The target is glyoxalase domain-containing protein 5, from a bony vertebrate, and the binder is an antibody Fv. The site spans two helices and the neighboring strands and loops, mixing charged side chains with small and nonpolar ones.

Target sequence: MTVKSIKDTTAFYSKILGMEVTTFKGDRKALCFGEQKFNLHEVGKEFEPKASHPVPGSLDICLITEAPLDEVIARLKACDVPIEEGPVPRTGATGPIMSIYFRDPDRNLIEVSNYISS

Starting antibody: VH: EVQLVESGGGLVQPGGSLRLSCAASGFNFNYPWMVWVRQAPGKGLEWVAFIKSFNNKKYYADTMKGRFTISRDNSKNTLYLQMNSLRAEDTAVYYCTRDSYKDYLLDVWGQGTLVTVSS VL: DIQMTQSPSSLSASVGDRVTITCSASSSVDYLYWYQQKPGKSPKPWIYRTSNLQSGVPSRFSGSGSGTDFTLTISSLQPEDFATYYCQHDDDYSYTFGQGTKVEIK

In silico complex, binder last:
């Protein structure tokens, strides 16, 4: 994930989504969540290996959370982050989901979802 | 009104223990990260510990590691600092403070509680 | 960790003077935060994200800087500005304060 400011990105994801910030190889940062992580690169200061086109704001990501969406919505509101759409039903990777949409500091499109029980 | 009120300070001998409490009101205590900062008499501000809101992960200044334990009880809107193996250099006013929701600003401070460690 | 060094440690100035306090980091930081503390009182948030004034902070205060060098400036010192000022940064695992700058009115 290439970003304009690692500090702004880590604050956003750690405080709103509860992702854990980790440091590796001295000064590199990652956002950890469950068994997944985003490795962070600052635009213009990327380390190798990197994306072929390391462009801030190019992502459209759906994240599944165990946290109730009501809590995520409350944190977004407390941080003055507008919800652009939702809650609405959508098609997830493995089944139907309830989703909300918002933007991160680089204007990436972030979808946060709970799976819907059938 | 957003408010933080520390209690539990006092006089203690070297090697002793003390538990500080911080009662929070006027905001949802579950959401912000909570922080202890201390100030020795005539000295500057020194960070002691902080605890995150989601996973209650705890971080300590190196000089306090292994001696101090930060914790929170969201059902009581209370932050705690357990201090063990106290030393004379731990003498300070201890402030409870709140990290802001979207910045790393410490935006609300209590009035502080004095801990004095002396023979 | 990043060390924060404030300069000067103390200063004495007259009402109406321009006062500048510096905060130097041992390595590059993205943003700096400032606090005002009066004797016997708890610190107050003053400037956030390097240059943004907290609500109620007079417009004679300003913050600037980038990289390793940051400043807090008072354009025309007033008697109520007598205080100690601290800079602060966060590295995701800790908070670090400068040692403080005491501003005294002549």
């Amino acid at each position: 994930m290439t970003v304009k400011s690692i500090k702004d990105t880590t604050a956003f994801y750690s405080k709103i989504l509860g992702m854990e910030v980790t440091t590796f190889k001295g000064d590199r940062k990652a956002l950890c969540f469950g068994e997944q992580k985003f490795n962070l690169h600052e635009v213009g200061k990327e380390f190798e290996p990197k994306a072929s086109h390391p462009v801030p704001g190019s992502l459209d990501i759906c994240l599944i959370t165990e946290a109730p969406l009501d809590e995520v919505i409350a944190r977004l509101k407390a941080c003055d982050v507008p919800i652009e759409e939702g809650p609405v039903p959508r098609t997830g990777a493995t089944g139907p989901i309830m989703s909300i949409y918002f933007r991160d500091p680089d204007r990436n499109l972030i979808e946060v979802s709970n799976y819907i029980s059938s | 009104e957003v408010q933080l009120v520390e209690s539990g300070g006092g006089l203690v001998q070297p090697g002793g223990s003390l538990r500080l409490s911080c009662a929070a009101s006027g905001f949802n205590f579950n959401y912000p990260w909570m922080v202890w900062v201390r100030q020795a008499p005539g000295k500057g501000l020194e960070w002691v510990a902080f605890i995150k809101s989601f996973n209650n992960k705890k971080y300590y200044a190196d000089t306090m590691k292994g001696r101090f334990t930060i914790s929170r009880d969201n059902s009581k809107n209370t932050l705690y600092l357990q201090m063990n193996s106290l030393r004379a250099e731990d003498t300070a006013v201890y402030y409870c403070t709140r990290d802001s929701y979207k910045d790393y600003l410490l935006d609300v401070w209590g009035q502080g509680t004095l801990v004095t460690v002396s023979s | 960790d990043i060390q924060m060094t404030q300069s000067p440690s103390s200063l004495s100035a007259s009402v109406g003077d321009r006062v500048t306090i510096t905060c130097s980091a041992s390595s590059s930081v993205d943003y700096l935060y400032w606090y005002q503390q009066k004797p016997g009182k708890s610190p107050k948030p003053w400037i956030y994200r390097t240059s943004n004034l907290q609500s109620g902070v007079p417009s004679r205060f300003s913050g600037s800087g980038s990289g390793t060098d940051f400043t807090l400036t008072i354009s025309s010192l007033q008697p109520e500005d007598f205080a100690t000022y601290y800079c602060q940064h966060d590295d995701d695992y800790s908070y670090t304060f400068g040692q403080g700058t005491k501003v005294e009115i002549k």

All structures here are modelled, and every effect on binding comes from calculation rather than experiment. Numbering runs sequentially along each chain. Antibody residues are labelled heavy-chain or light-chain, and unlabelled residues are the target's.

The first trial combines heavy-chain K52→R/S100→G with light-chain D92→E, and computed binding is essentially unchanged. The longer glutamate in CDR-L3 keeps the salt bridge to K29, adds one to K7 and hydrogen-bonds to T10. The glycine preserves a backbone hydrogen bond to K15, while the arginine only grazes the target. Lost contacts with I16, A78 and D80 may offset the gains, and the starting design remains the running best.

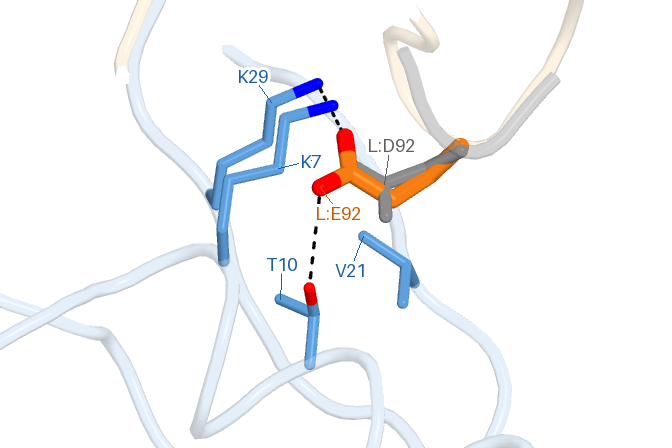
Light-chain D92→E near K7, T10, V21 and K29, with the old side chain gray, the new one orange and target residues blue. Here and below, any dashes link polar atoms that lie close in one sampled model; some don't hold up in repeat predictions, and the text doesn't count them.

Heavy-chain D103→N with light-chain D91→G underperforms badly in silico. The first aspartate hydrogen-bonds to K15 through its backbone, and the second sits loosely by K7 and K29. Removing negative charge near these lysines may hurt, but the variant has no reliable modelled pose to check.

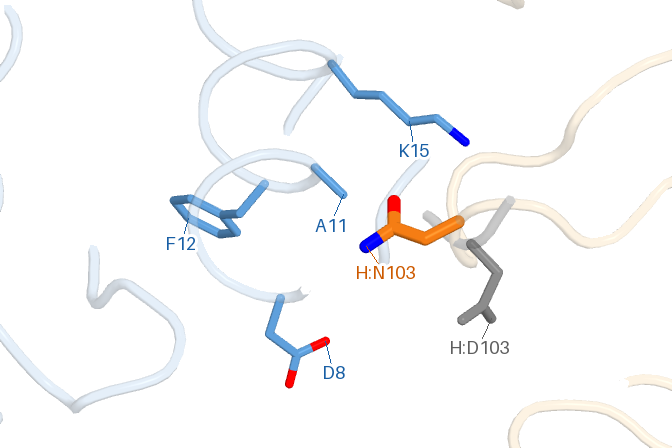
Heavy-chain D103→N beside D8, A11, F12 and K15.

With heavy-chain Y31→F, computed binding goes up. The CDR-H1 tyrosine rests on A74 and R75. Phenylalanine keeps those contacts, reaches A78 and makes a backbone hydrogen bond to R75. Shedding the hydroxyl probably suits this alanine-rich helix face, and the variant becomes the running best.

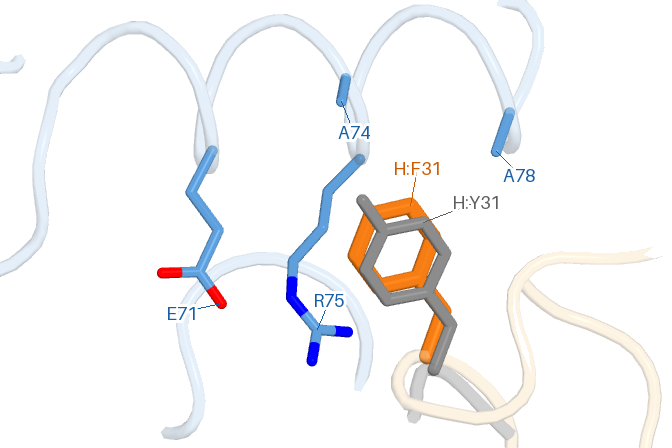
Heavy-chain Y31→F with E71, A74, R75 and A78.

Heavy-chain D99→W is computed to be strongly unfavorable. This CDR-H3 aspartate forms a salt bridge with K15, and with tryptophan no convincing complex emerges. Lost charge pairing and added bulk are both plausible causes.

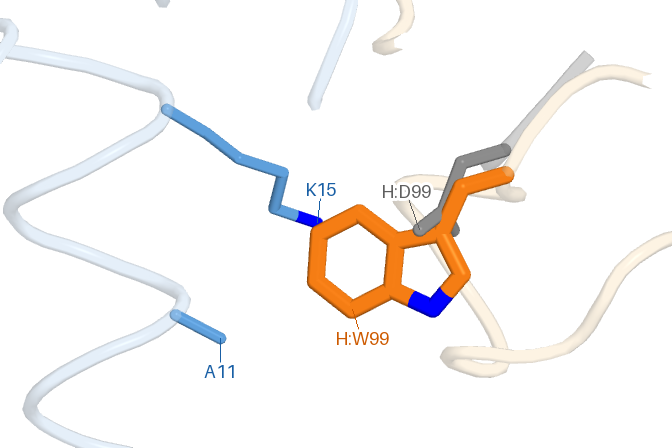
Heavy-chain D99→W next to A11 and K15.

Next come heavy-chain F54→I/Y101→N and light-chain Y31→L, which together underperform in silico. Isoleucine in CDR-H2 still meets L17, G18 and R75 but loses I16. Asparagine only brushes A78 and C79, where tyrosine packs, and leucine keeps K7 but cannot hydrogen-bond to D8. Each swap trades a ring for something smaller, so the cost may be shared.

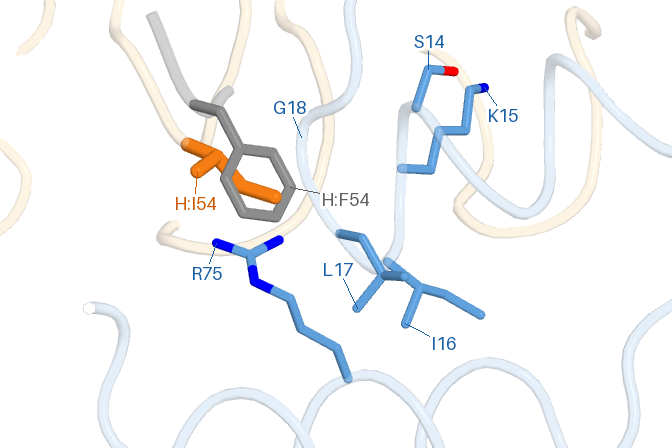
Heavy-chain F54→I among S14, K15, I16, L17, G18 and R75.

Computed binding goes down with heavy-chain K102→F and light-chain D91→S. The CDR-H3 lysine makes a salt bridge with D80 and a hydrogen bond to the C79 backbone. Phenylalanine gives up both for packing against I16, C79 and V81, apparently a poor exchange, though the serine's loss of a faint K7 contact could also contribute.

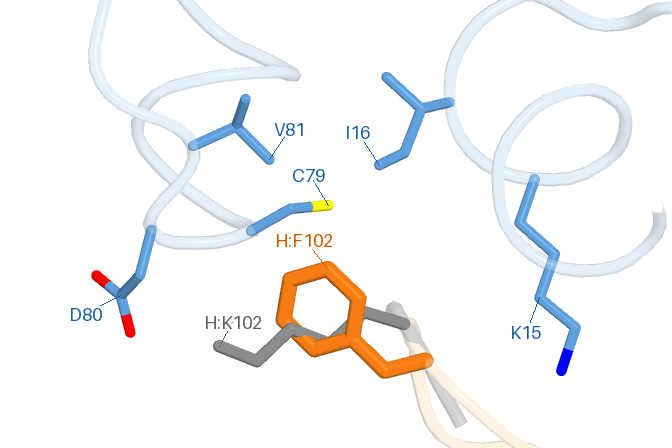
Heavy-chain K102→F with K15, I16, C79, D80 and V81.

Light-chain D30→N, on its own, is computed to be unfavorable. Both side chains lie against K7 from CDR-L1, but the neutral amide presumably attracts the lysine less. Farther away, heavy-chain F31 loses A78 and heavy-chain K57 loses its salt bridge to E20.

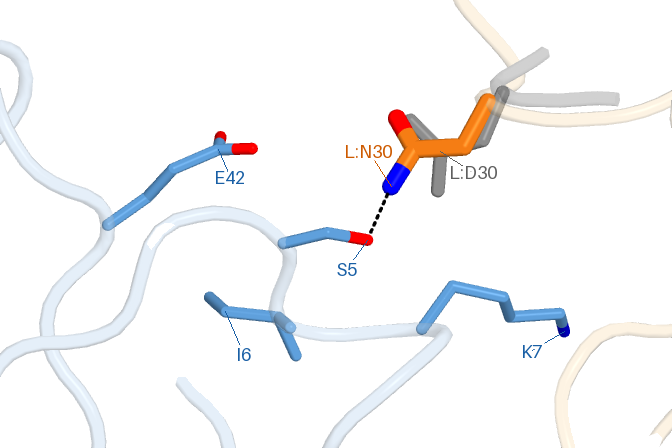
Light-chain D30→N near S5, I6, K7 and E42.

Heavy-chain F29→V/F54→W outperforms the running best in silico. Neither residue at heavy-chain position 29 steadily touches the target. The tryptophan, however, keeps phenylalanine's packing on I16, L17, G18 and R75, extends to A67 and E71, and hydrogen-bonds to the I16 backbone. Heavy-chain S53 also picks up the K15 backbone. The larger ring, with its NH donor, looks like the main contributor, and both swaps carry forward.

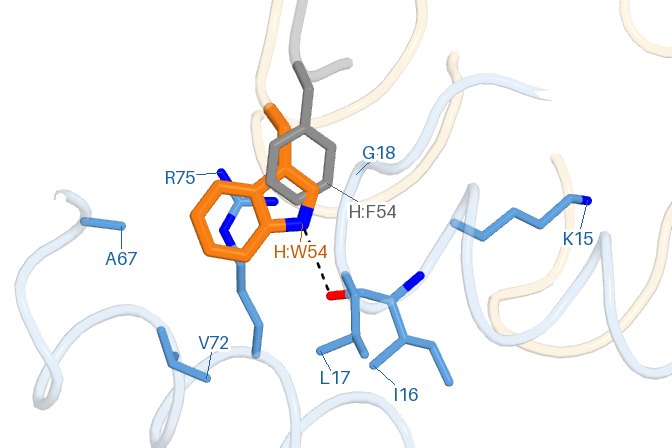
Heavy-chain F54→W amid K15, I16, L17, G18, A67, V72 and R75.

For heavy-chain S53→Y/D99→G, computed binding falls sharply. Both original residues hold K15, the serine by its backbone and the aspartate by its charge, and the variant yields no dependable pose. Tyrosine may crowd the site. Still, tiny glycine and bulky tryptophan have now both accompanied a collapse at heavy-chain position 99, which points toward the missing carboxylate.

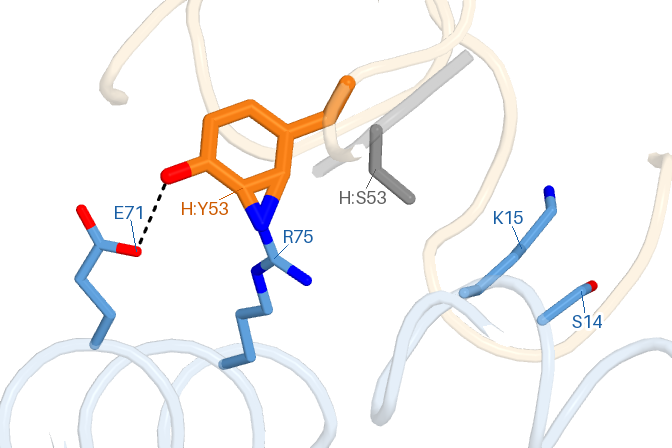
Heavy-chain S53→Y near S14, K15, E71 and R75.

Heavy-chain F31→T/S53→D is computed to be highly unfavorable. Threonine scarcely reaches R75, abandoning the ring's cover of A74 and A78. Aspartate gains a salt bridge with R75, but the serine's bond to the K15 backbone disappears, as does that of heavy-chain W54 to I16. The new ion pair seems unable to repay those losses.

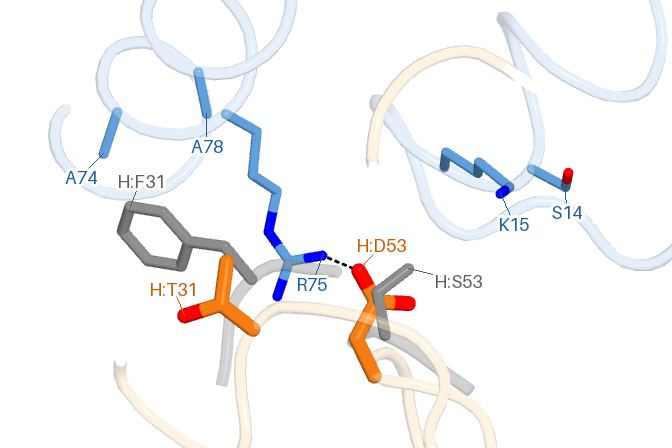
Heavy-chain F31→T/S53→D with S14, K15, A74, R75 and A78.

Heavy-chain S53→D/Y59→K with light-chain R49→K underperforms in silico. The aspartate again pairs with R75, and again the bonds to the K15 and I16 backbones vanish. The heavy-chain lysine loses only a marginal E20 contact, and the light-chain lysine preserves the salt bridge to D8. Suspicion therefore falls on the aspartate, while the milder drop suggests that losing heavy-chain F31 added to the previous trial's cost.

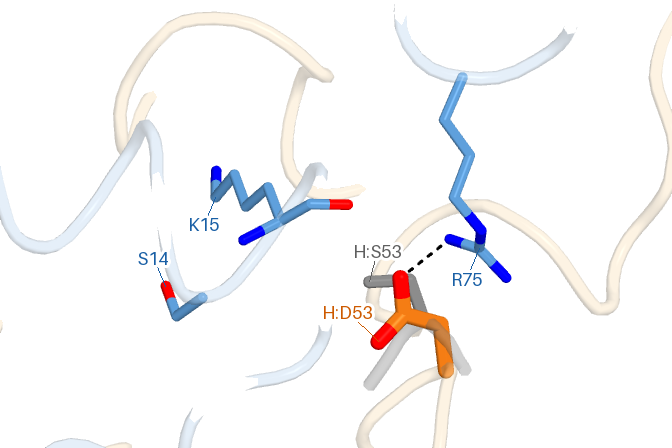
Heavy-chain S53→D beside S14, K15 and R75.

Combining heavy-chain K52→R/K102→H with light-chain Y93→N is computed to be favorable. Arginine skims S14 and M19 through V21. Histidine keeps lysine's hydrogen bond to the C79 backbone but drops the one to D80, and asparagine gives up tyrosine's bond to the V21 backbone. These contacts hardly explain a gain. A rearrangement around K7 might: light-chain D30 now forms a salt bridge with it, and light-chain Y33 and R49 pack against it, although other light-chain hydrogen bonds are lost. No swap can be singled out, and all three join the running best.

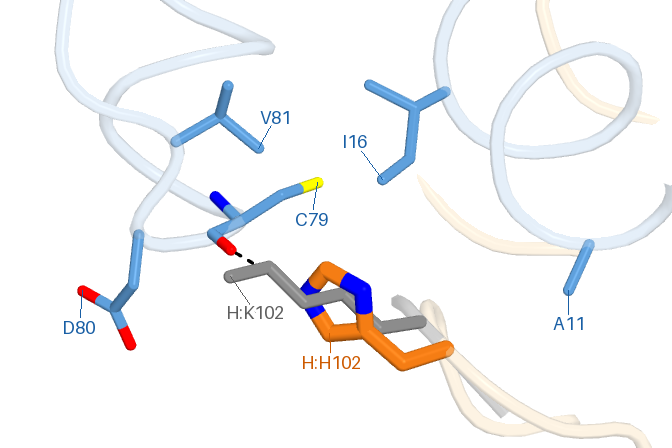
Heavy-chain K102→H with A11, I16, C79, D80 and V81.

Reverting with heavy-chain W54→F sends computed binding steeply down. Phenylalanine covers I16, L17, G18 and R75, but it falls short of A67, E71 and V72 and has no donor for the I16 backbone. Heavy-chain N30 and S53 lose their hydrogen bonds too. This lone swap isolates the tryptophan's value and suggests that it also steadies its neighbors.

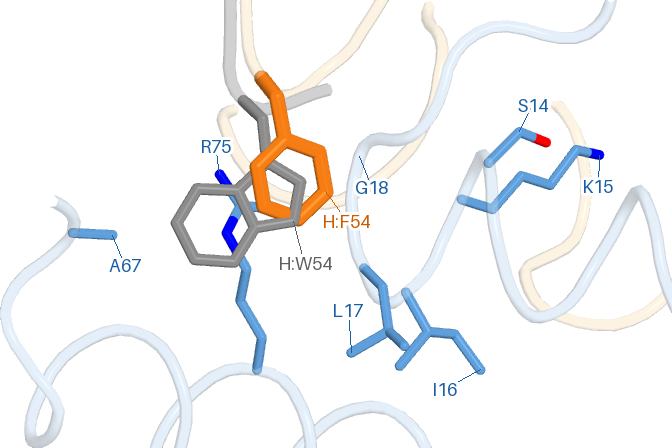
Heavy-chain W54→F among S14, K15, I16, L17, G18, A67 and R75.

Heavy-chain F31→A/Y104→I with light-chain D90→K underperforms severely in silico. The swaps remove the ring on A74, R75 and A78, replace a tyrosine that lies along the other helix and hydrogen-bonds to T10 and A11, and turn a salt-bridge partner of K7 into a like charge. Any of these could be costly, and without a trustworthy pose they cannot be separated.

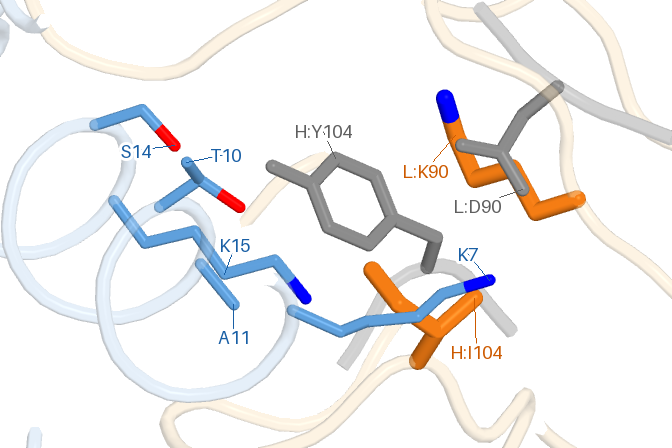
Heavy-chain Y104→I and light-chain D90→K near K7, T10, A11, S14 and K15.

Heavy-chain F31→E alone is computed to be very unfavorable. Glutamate makes a backbone hydrogen bond to R75, but no salt bridge, and the packing on A74, R75 and A78 is gone. Like the threonine and alanine variants, it suggests that this patch needs a broad nonpolar surface.

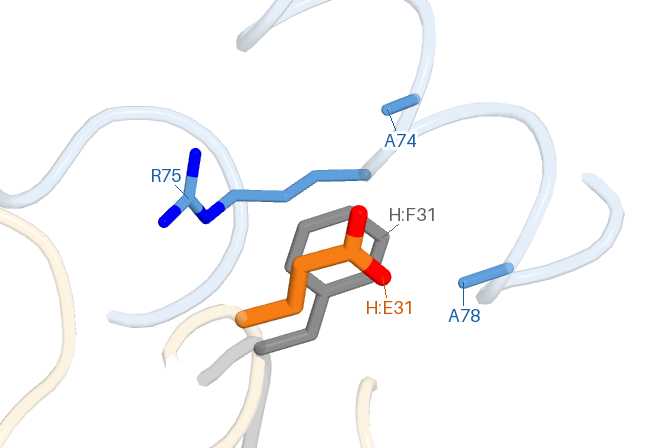
Heavy-chain F31→E against A74, R75 and A78.

The best design overall carries heavy-chain F29→V/Y31→F/K52→R/F54→W/K102→H and light-chain Y93→N. It far outperforms the starting antibody in silico, with a confidently modelled interface.

Its sequence: VH: EVQLVESGGGLVQPGGSLRLSCAASGFNVNFPWMVWVRQAPGKGLEWVAFIRSWNNKKYYADTMKGRFTISRDNSKNTLYLQMNSLRAEDTAVYYCTRDSYHDYLLDVWGQGTLVTVSS VL: DIQMTQSPSSLSASVGDRVTITCSASSSVDYLYWYQQKPGKSPKPWIYRTSNLQSGVPSRFSGSGSGTDFTLTISSLQPEDFATYYCQHDDDNSYTFGQGTKVEIK

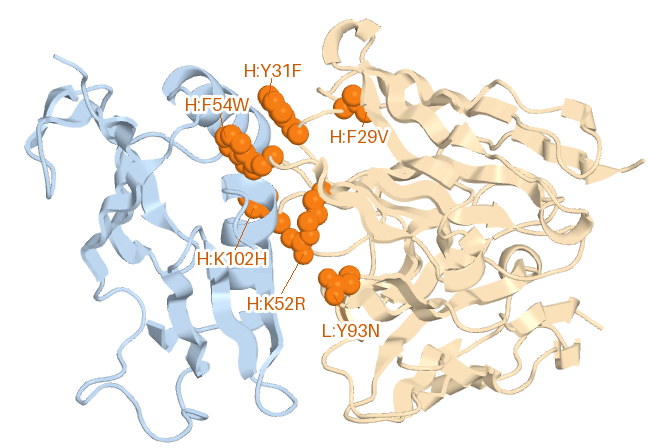
The whole final complex, with the target pale blue, the binder pale orange and side chains that differ from the start as orange spheres.

For this target, the predictions favor two aromatic anchors: phenylalanine at heavy-chain 31, across A74, R75 and A78, and tryptophan at heavy-chain 54, reaching from the I16 backbone to V72. They also favor acids facing the lysines, most clearly heavy-chain D99 at K15 and light-chain D30 at K7. Support is weaker, coming only from combined swaps, for keeping light-chain D90, heavy-chain D103 and the tyrosines at heavy-chain 101 and 104, along with a small serine at heavy-chain 53 and a hydrogen-bond donor at heavy-chain 102. The changes to avoid are shrinking either anchor, putting charge on the alanine patch, neutralizing the lysines' partners, and trading hydrogen bonds to the target's backbone for a salt bridge with R75.